# Refining a minibinder against bacterial glutaredoxin 2

The target is a bacterial glutaredoxin 2, from a family of thiol-disulfide redox proteins.

Target sequence: MGSTFLILYSKPGCHLCEGLQEKLTQVNQPKFILEIRDITTREDWFAVYQYEIPVLCQKLQDREKPLPRLSPRASVKQLEQMLQKYLI

The starting binder has 64 residues: MKVEFDFDKMSDKELAKKGMKYFSEAYDNPELEKELEKEFKENIEKVKKNKILYRRYKDYFLGD

The two are predicted to dock like this:
């Protein structure tokens, strides 16, 4: 309950997804635990996300909060700023 | 690779799928990125009718 949990909905071969995941590994603050969800392994994820990936959500106790989408061109610093602003 | 959208014949789902492919491949490919931007600008009113495609355009090129 004291940790921040993020979910990245992704798919193998998605270069945009790989780019975001790489940037997430470079984020120093805030600290978080990242769960990668391959949408091809679950029909319910595929149905919702197949045209939307990458999708980054904060996992909360009772829901998943979608975080703002950033340009694929966004820097690691812009990603850090978005996380600092929108994580709850 | 050439950017090929047939806005008159392709379904909304086909356009969304092809959009995801092109945006993924345009990542770190400046020549394809320029072609994609040009195609979308030239067809912007049709792009706007496809919410998924328009969102990707805005994310990528407008910084939203």
């Amino acid at each position: 309950m004291g940790s921040t949990f993020l979910i990245l909905y992704s798919k193998p071969g998605c270069h945009l997804c790989e780019g975001l995941q790489e940037k997430l590994t470079q984020v120093n603050q805030p600290k978080f635990i990242l769960e990668i969800r391959d949408i091809t392994t679950r029909e319910d994820w595929f149905a919702v996300y197949q045209y939307e990936i990458p999708v980054l959500c904060q996992k909360l106790q009772d829901r998943e909060k979608p975080l703002p989408r950033l340009s694929p061109r966004a820097s690691v610093k812009q990603l850090e700023q978005m996380l600092q602003k929108y994580l709850i | 690779m050439k950017v090929e959208f047939d806005f008159d014949k392709m379904s909304d789902k086909e356009l969304a799928k092809k959009g995801m492919k092109y945006f993924s491949e345009a990542y770190d490919n400046p020549e394809l990125e320029k072609e994609l931007e040009k195609e979308f600008k030239e067809n912007i009113e049709k792009v706007k009718k496809n919410k998924i495609l328009y969102r990707r355009y805005k994310d990528y090129f407008l910084g939203d």

The site spans three stretches of the target: Gly13 to Leu16, Gln50 to Ile53, and Arg69 to Arg73. Every structure and outcome here is computed, and none is measured. Each variant is built on the baseline, the best design so far, and compared with it.

## Variant 1

Aspartate in place of Ser24, valine in place of Tyr27 and lysine in place of Asp28 rank better and become the baseline. All lie in helix 1. Ser24 hydrogen-bonds with target His15, whereas Asp24 reaches the backbone of both His15 and Leu16 and touches Cys14. Its carboxylate probably suits the exposed amides at the start of that target helix. Val27 keeps only target Leu16 from tyrosine's broad footprint, while Lys28 gains contact with target His15.

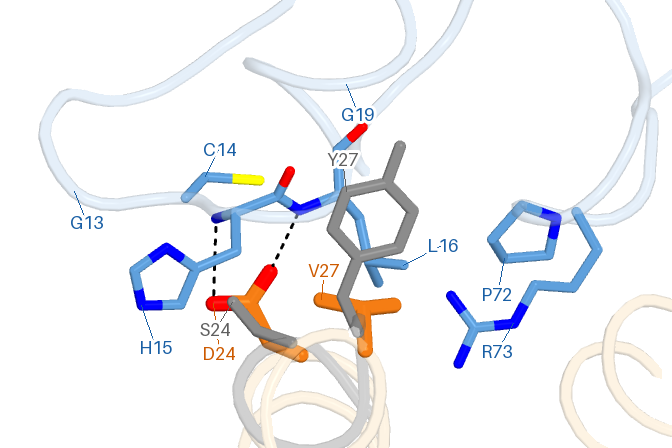
Ser24 to aspartate and Tyr27 to valine, with old side chains gray, new ones orange, and target residues including His15 and Leu16 blue. These views use one predicted model apiece and draw its polar contacts as dashes; some don't hold up in repeat predictions, and the text doesn't count them.

## Variant 2

With tyrosine in place of Ala16, tryptophan in place of Phe23 and serine in place of Lys28, the design ranks far worse. Ala16 rests against target Tyr51 and Phe23 grazes target Leu16. Larger rings may crowd them, but there is no reliable model of the complex to check.

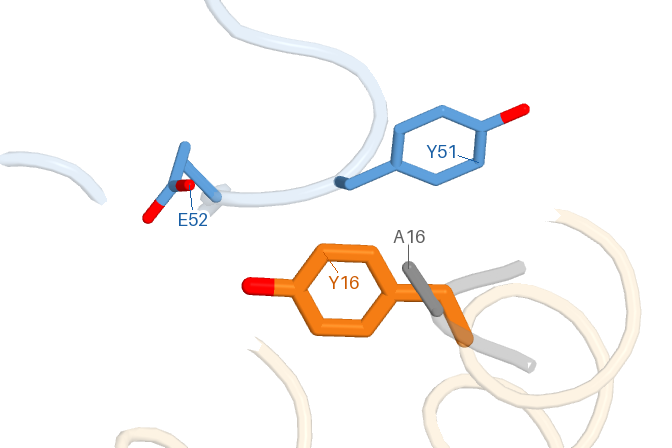
Ala16 to tyrosine, beside target Tyr51 and Glu52.

## Variant 3

Phenylalanine in place of Met20 and glutamine in place of Arg56 rank better, and both carry forward. Met20 touches target Ile53, while the ring also reaches Cys14 and Tyr51, plausibly filling a hydrophobic patch. In helix 3, Gln56 keeps arginine's hydrogen bond to the target Tyr51 backbone and gives up the others, but removes a positive charge near target Arg69. Either change could be responsible.

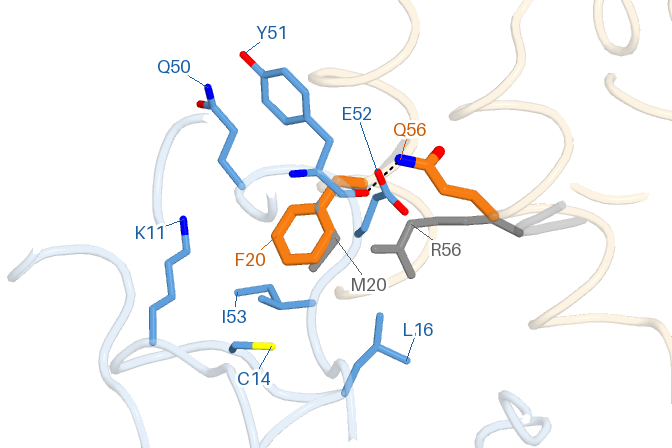
Met20 to phenylalanine and Arg56 to glutamine, near target Cys14, Tyr51 and Ile53.

## Variant 4

Serine in place of Lys28, tyrosine in place of Arg55 and phenylalanine in place of Tyr60 rank worse. Each removes an interaction with the target: respectively, the His15 contact, a salt bridge to Glu52 and a hydrogen bond to Arg73. Phe60's new contact with target Leu16 apparently cannot compensate.

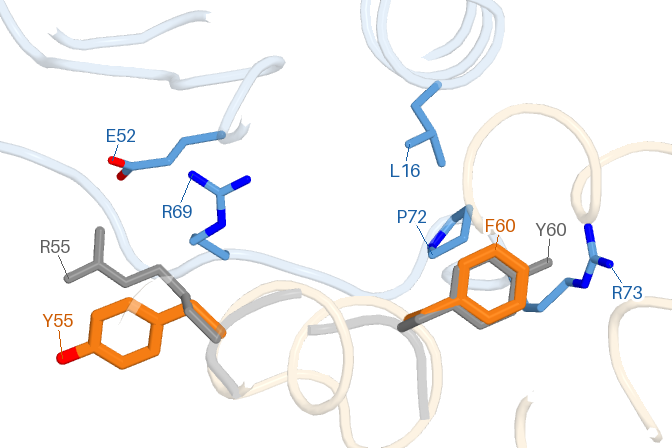
Tyr60 to phenylalanine and Arg55 to tyrosine, with target Leu16, Glu52 and Arg73.

## Variant 5

The ranking is far worse with methionine in place of Phe20, glycine in place of Arg55 and glutamate in place of Asp59. Met20 no longer reaches target Cys14, while Glu59 preserves the salt bridge to target Arg69. Gly55 loses the pairing with target Glu52 and, being flexible, may loosen helix 3.

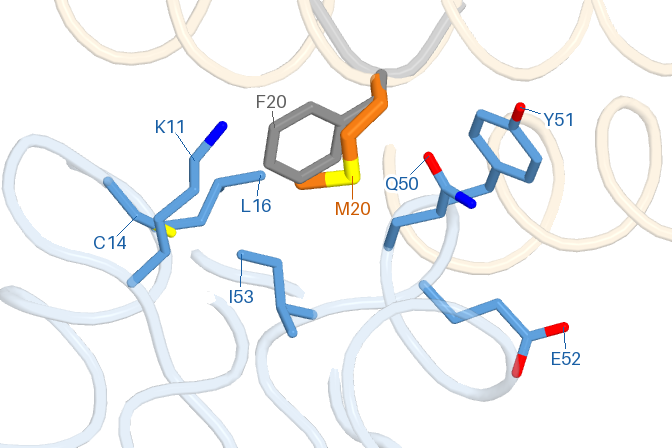
Phe20 to methionine, among target Cys14, Tyr51 and Ile53.

## Variant 6

Methionine in place of Val27, lysine in place of Glu33 and tyrosine in place of Asp59 rank far worse, leaving the binder's placement uncertain. In the baseline, Glu33 in helix 2 pairs with target Arg73, and Asp59 with target Arg69. Both acids are now gone, and Lys33 may repel its predecessor's partner.

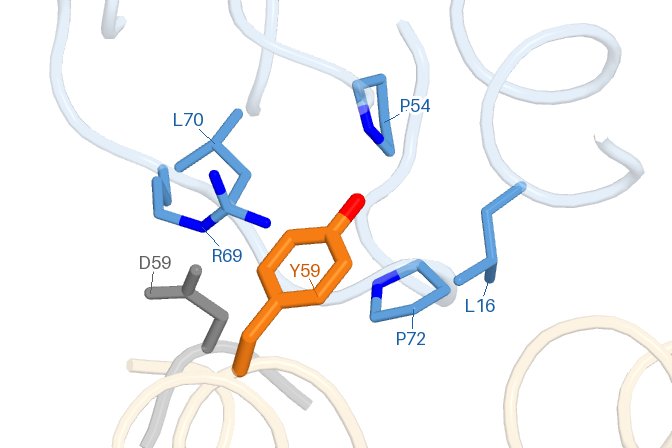
Asp59 to tyrosine, near target Arg69 and Leu70.

## Variant 7

Leucine in place of Lys13 with alanine in place of Arg55 ranks far worse. Leu13 still leans on target Tyr51, but alanine cannot pair with target Glu52. The unchanged Val27 also loses target Pro72 and Arg73, suggesting that the binder shifts.

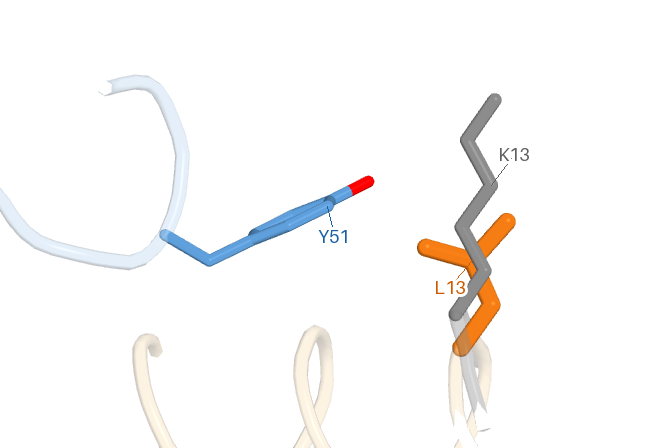
Lys13 to leucine, against target Tyr51.

## Variant 8

A design with leucine in place of Lys13, tyrosine in place of Ala16 and tyrosine in place of Asp24 ranks far worse. No dependable arrangement emerges. A bulky ring probably cannot reproduce Asp24's hydrogen bonds to the target backbone, though Tyr16 is also suspect, as in variant 2.

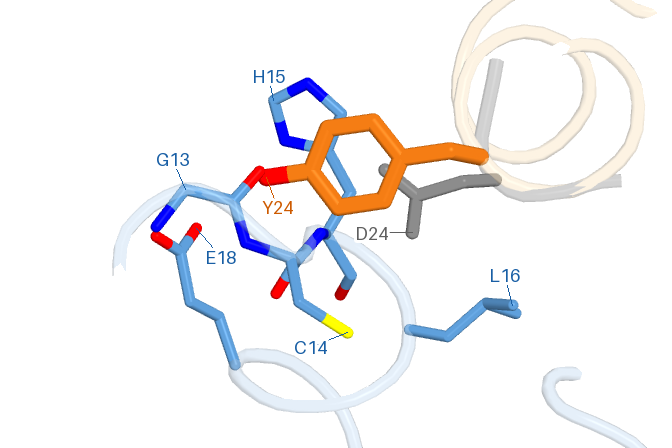
Asp24 to tyrosine, laid onto the earlier design's pose near target Cys14, His15 and Leu16.

## Variant 9

Arginine in place of Lys17 and aspartate in place of Glu33 rank worse. Both keep their charges and their partners, target Tyr51 and Arg73. However, the binder's Val27 and Tyr60 lose their hydrogen bonds to Arg73, perhaps because the shorter acid draws it out of position.

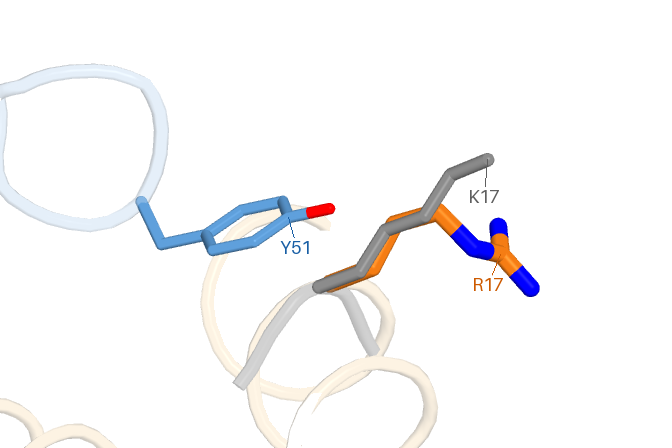
Lys17 to arginine, beside target Tyr51.

## Variant 10

With lysine in place of Phe20, arginine in place of Lys28 and valine in place of Gln56, the binder ranks far worse and cannot be placed with confidence. Lys20 would bring a charge to the hydrophobic patch at target Ile53, and valine's side chain cannot hydrogen-bond to the target Tyr51 backbone.

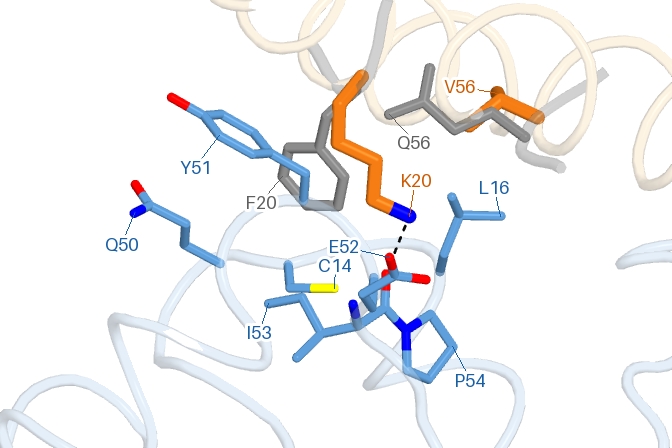
Phe20 to lysine and Gln56 to valine, near target Tyr51 and Ile53.

## Variant 11

Glycine in place of Phe23, aspartate in place of Glu33 and histidine in place of Ile52 rank far worse. The modelled complex is too uncertain to show why. Phe23 only brushes the target, so its removal may instead harm the binder's fold, while His52 could disturb the contact with target Glu52.

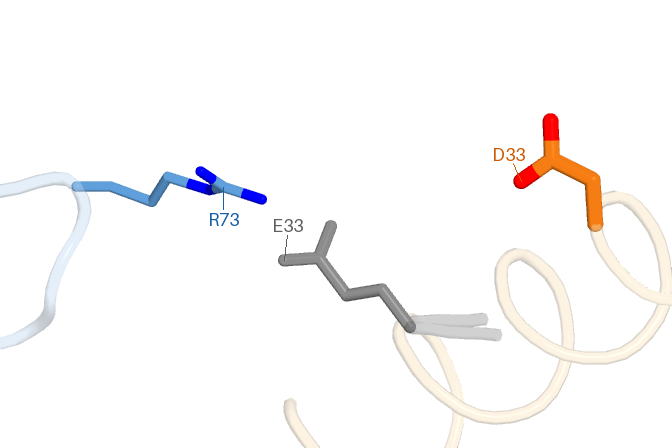
Glu33 to aspartate, laid onto the earlier design's pose beside target Arg73.

## Variant 12

Combining tyrosine in place of Ala16 with histidine in place of Arg55 ranks far worse. Tyr16 touches target Tyr51, but Lys13 no longer does, possibly displaced by the new ring. His55, shorter than arginine and mostly neutral, forms no bridge to target Glu52.

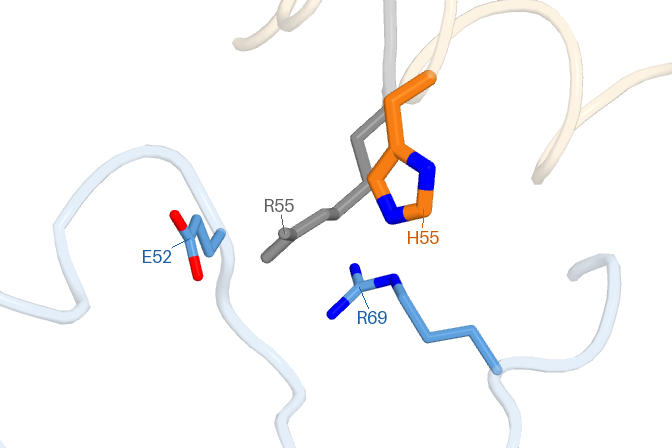
Arg55 to histidine, with target Glu52 and Arg69.

## Variant 13

Leucine in place of Phe5 and glutamine in place of Asp64 rank better, giving a new baseline. Both sit in loops, where neither old residue has lasting contact with the target. Leu5 stays clear of it, and Gln64 only skims target Arg69, Leu70, Ser71 and Gln78. These contacts do not explain the gain.

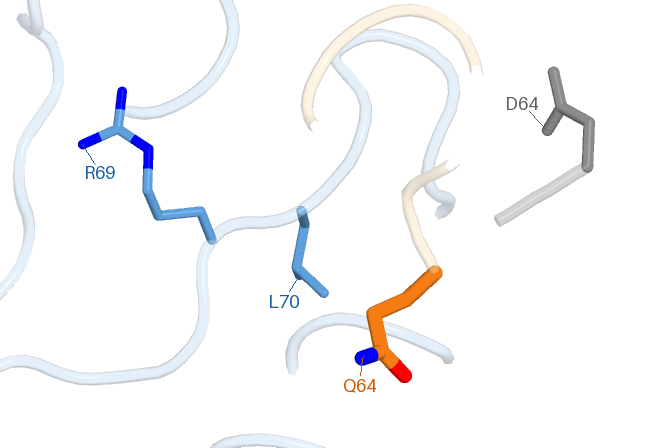
Asp64 to glutamine near target Arg69 and Leu70, with the old binder laid onto the new pose.

## Variant 14

The design ranks far worse with glutamine in place of Phe20 and glutamate in place of Val27. Gln20 trades packing against target Ile53 for a hydrogen bond to its backbone. Glu27 keeps target Leu16 but loses Pro72 and Arg73. These strongly polar side chains seem poorly matched to largely nonpolar surfaces.

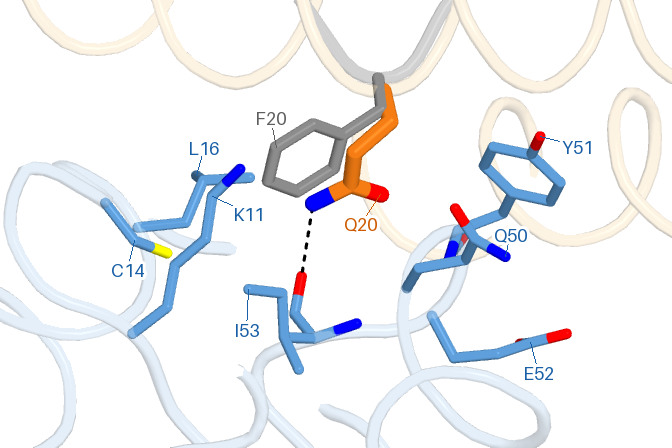
Phe20 to glutamine, among target Cys14, Tyr51 and Ile53.

## Variant 15

Aspartate in place of Ala16, phenylalanine in place of Glu39 and asparagine in place of Asp59 rank better, and all three join the baseline. Asp16 still meets target Tyr51, and position 39 in helix 2 remains off the interface. Asn59 stays against target Arg69 without the salt bridge. The contacts offer no clear reason for the improvement.

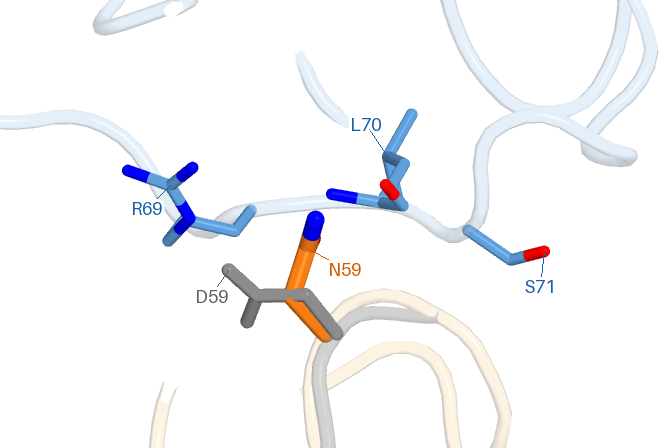
Asp59 to asparagine, beside target Arg69, Leu70 and Ser71.

## Variant 16

With leucine in place of Asp16, tyrosine in place of Val27 and glutamate in place of Arg55, the design ranks worse. The leucine retains target Tyr51. Tyr27 covers more of the target than valine, but the binder's Tyr60 loses target Leu16 and Arg73, so the rings may compete for space. Glu55 cannot bridge to the similarly charged target Glu52.

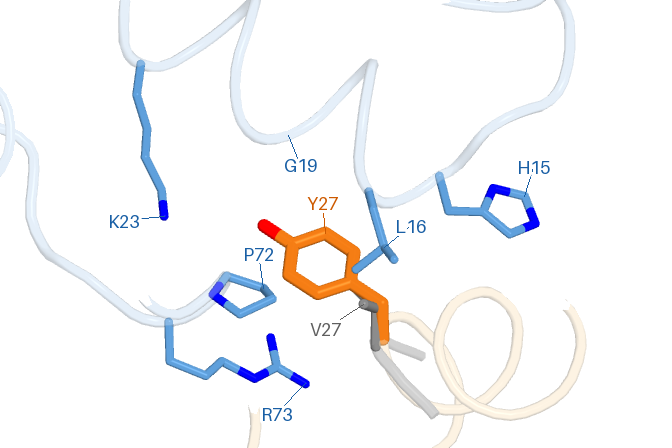
Val27 to tyrosine, with target His15, Leu16, Pro72 and Arg73.

## Variant 17

Tyrosine in place of both Ile52 and Arg55 ranks far worse. Tyr52 hydrogen-bonds to the target Tyr51 backbone and Tyr55 to target Arg69, but both abandon target Glu52. Gln56 also loses its bond to target Tyr51, and Val27 leaves target Pro72 and Arg73. The new hydrogen bonds appear to be a poor trade.

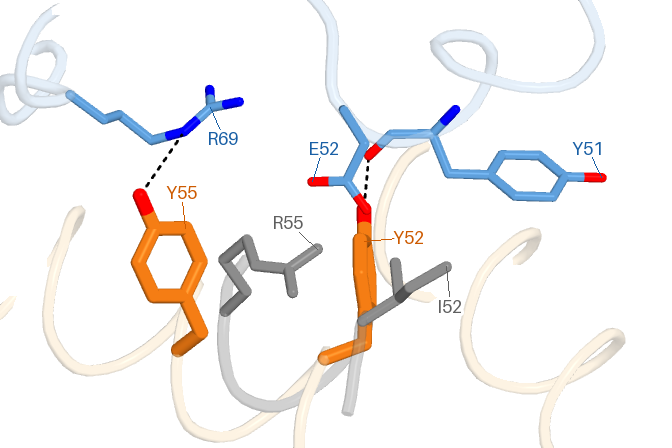
Ile52 and Arg55 to tyrosine, near target Tyr51, Glu52 and Arg69.

## Variant 18

Glutamine in place of Phe20 and aspartate in place of Asn59 rank far worse. The salt bridge to target Arg69 returns, but Gln20 again swaps packing against target Ile53 for a hydrogen bond. Elsewhere, Val27 loses target Pro72, Tyr60 loses target Leu16, and Arg55 approaches the like-charged target Arg69.

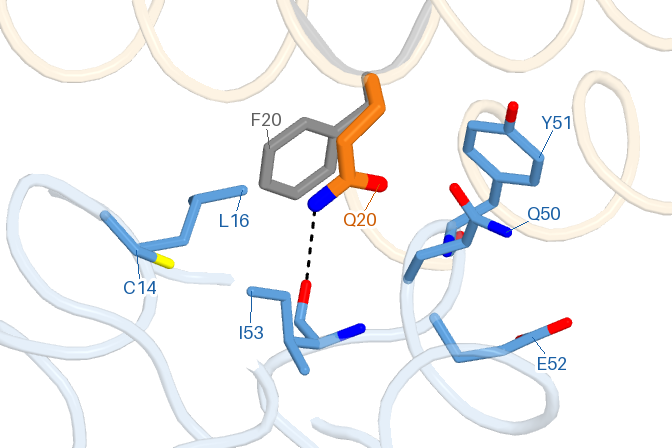
Phe20 to glutamine, beside target Tyr51, Glu52 and Ile53.

## Variant 19

With methionine in place of Phe20, glutamate in place of Lys41 and aspartate in place of Asn59, the ranking is far worse. Met20 touches target Gln50, Tyr51 and Ile53, Glu41 stays off the interface, and Asp59 bridges to target Arg69. The surrounding changes repeat those of variant 18. Hydrophobicity alone may not suffice at position 20, although both variants also restore Asp59.

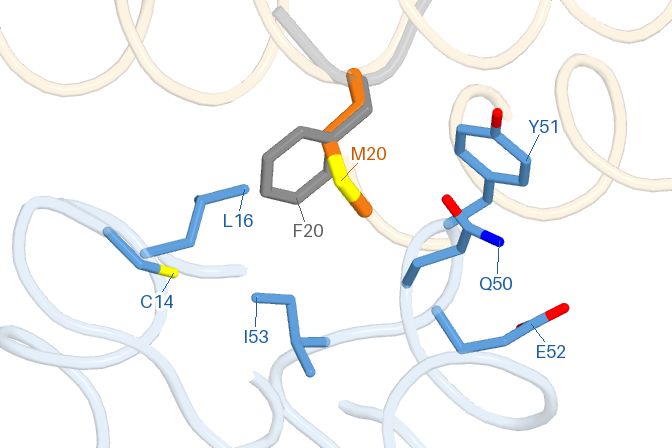
Phe20 to methionine, against target Gln50, Tyr51 and Ile53.

## The final design

Variant 15 is the overall best and ranks far better than the start, with a confidently predicted interface. It carries the replacements of variants 1, 3, 13 and 15.

Final sequence: MKVELDFDKMSDKELDKKGFKYFDEAVKNPELEKELEKFFKENIEKVKKNKILYRQYKNYFLGQ

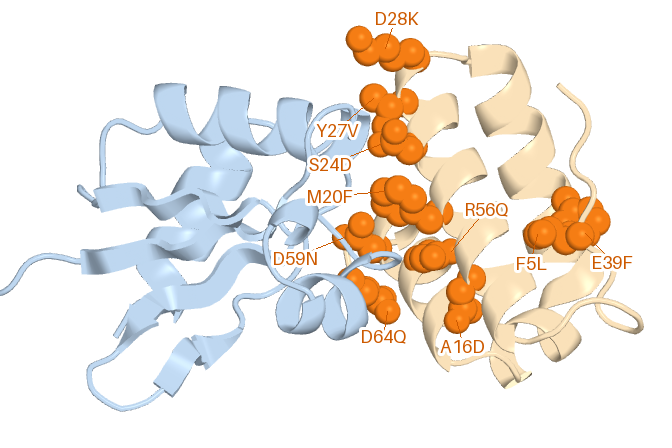
The final complex, with the target pale blue, the binder pale orange and side chains that differ from the start as orange spheres.

## What this target wants

Replacements always come in groups here, so preferences at single positions are inferences. In helix 1, the predictions favor phenylalanine at 20 against target Tyr51 and Ile53, aspartate at 24 for the backbone of target His15 and Leu16, and a compact nonpolar valine at 27 against target Leu16 and Pro72. The binder's Lys13, Asp16 and Lys17 flank target Tyr51, and Lys28 meets target His15.

In helices 2 and 3, they favor Glu33 and Tyr60 for target Arg73, Ile52 and Arg55 for target Glu52, and neutral amides at 56 and 59 for the target's Tyr51 backbone and Arg69. A salt bridge to Arg69 appears dispensable.

Every variant that replaces Phe20 or Arg55 ranks worse than its baseline. The predictions also disfavor designs with tyrosine at binder position 16 or 24, a shorter or oppositely charged side chain at 33, or new contacts that cost Val27 and Tyr60 their hold on target Pro72 and Arg73.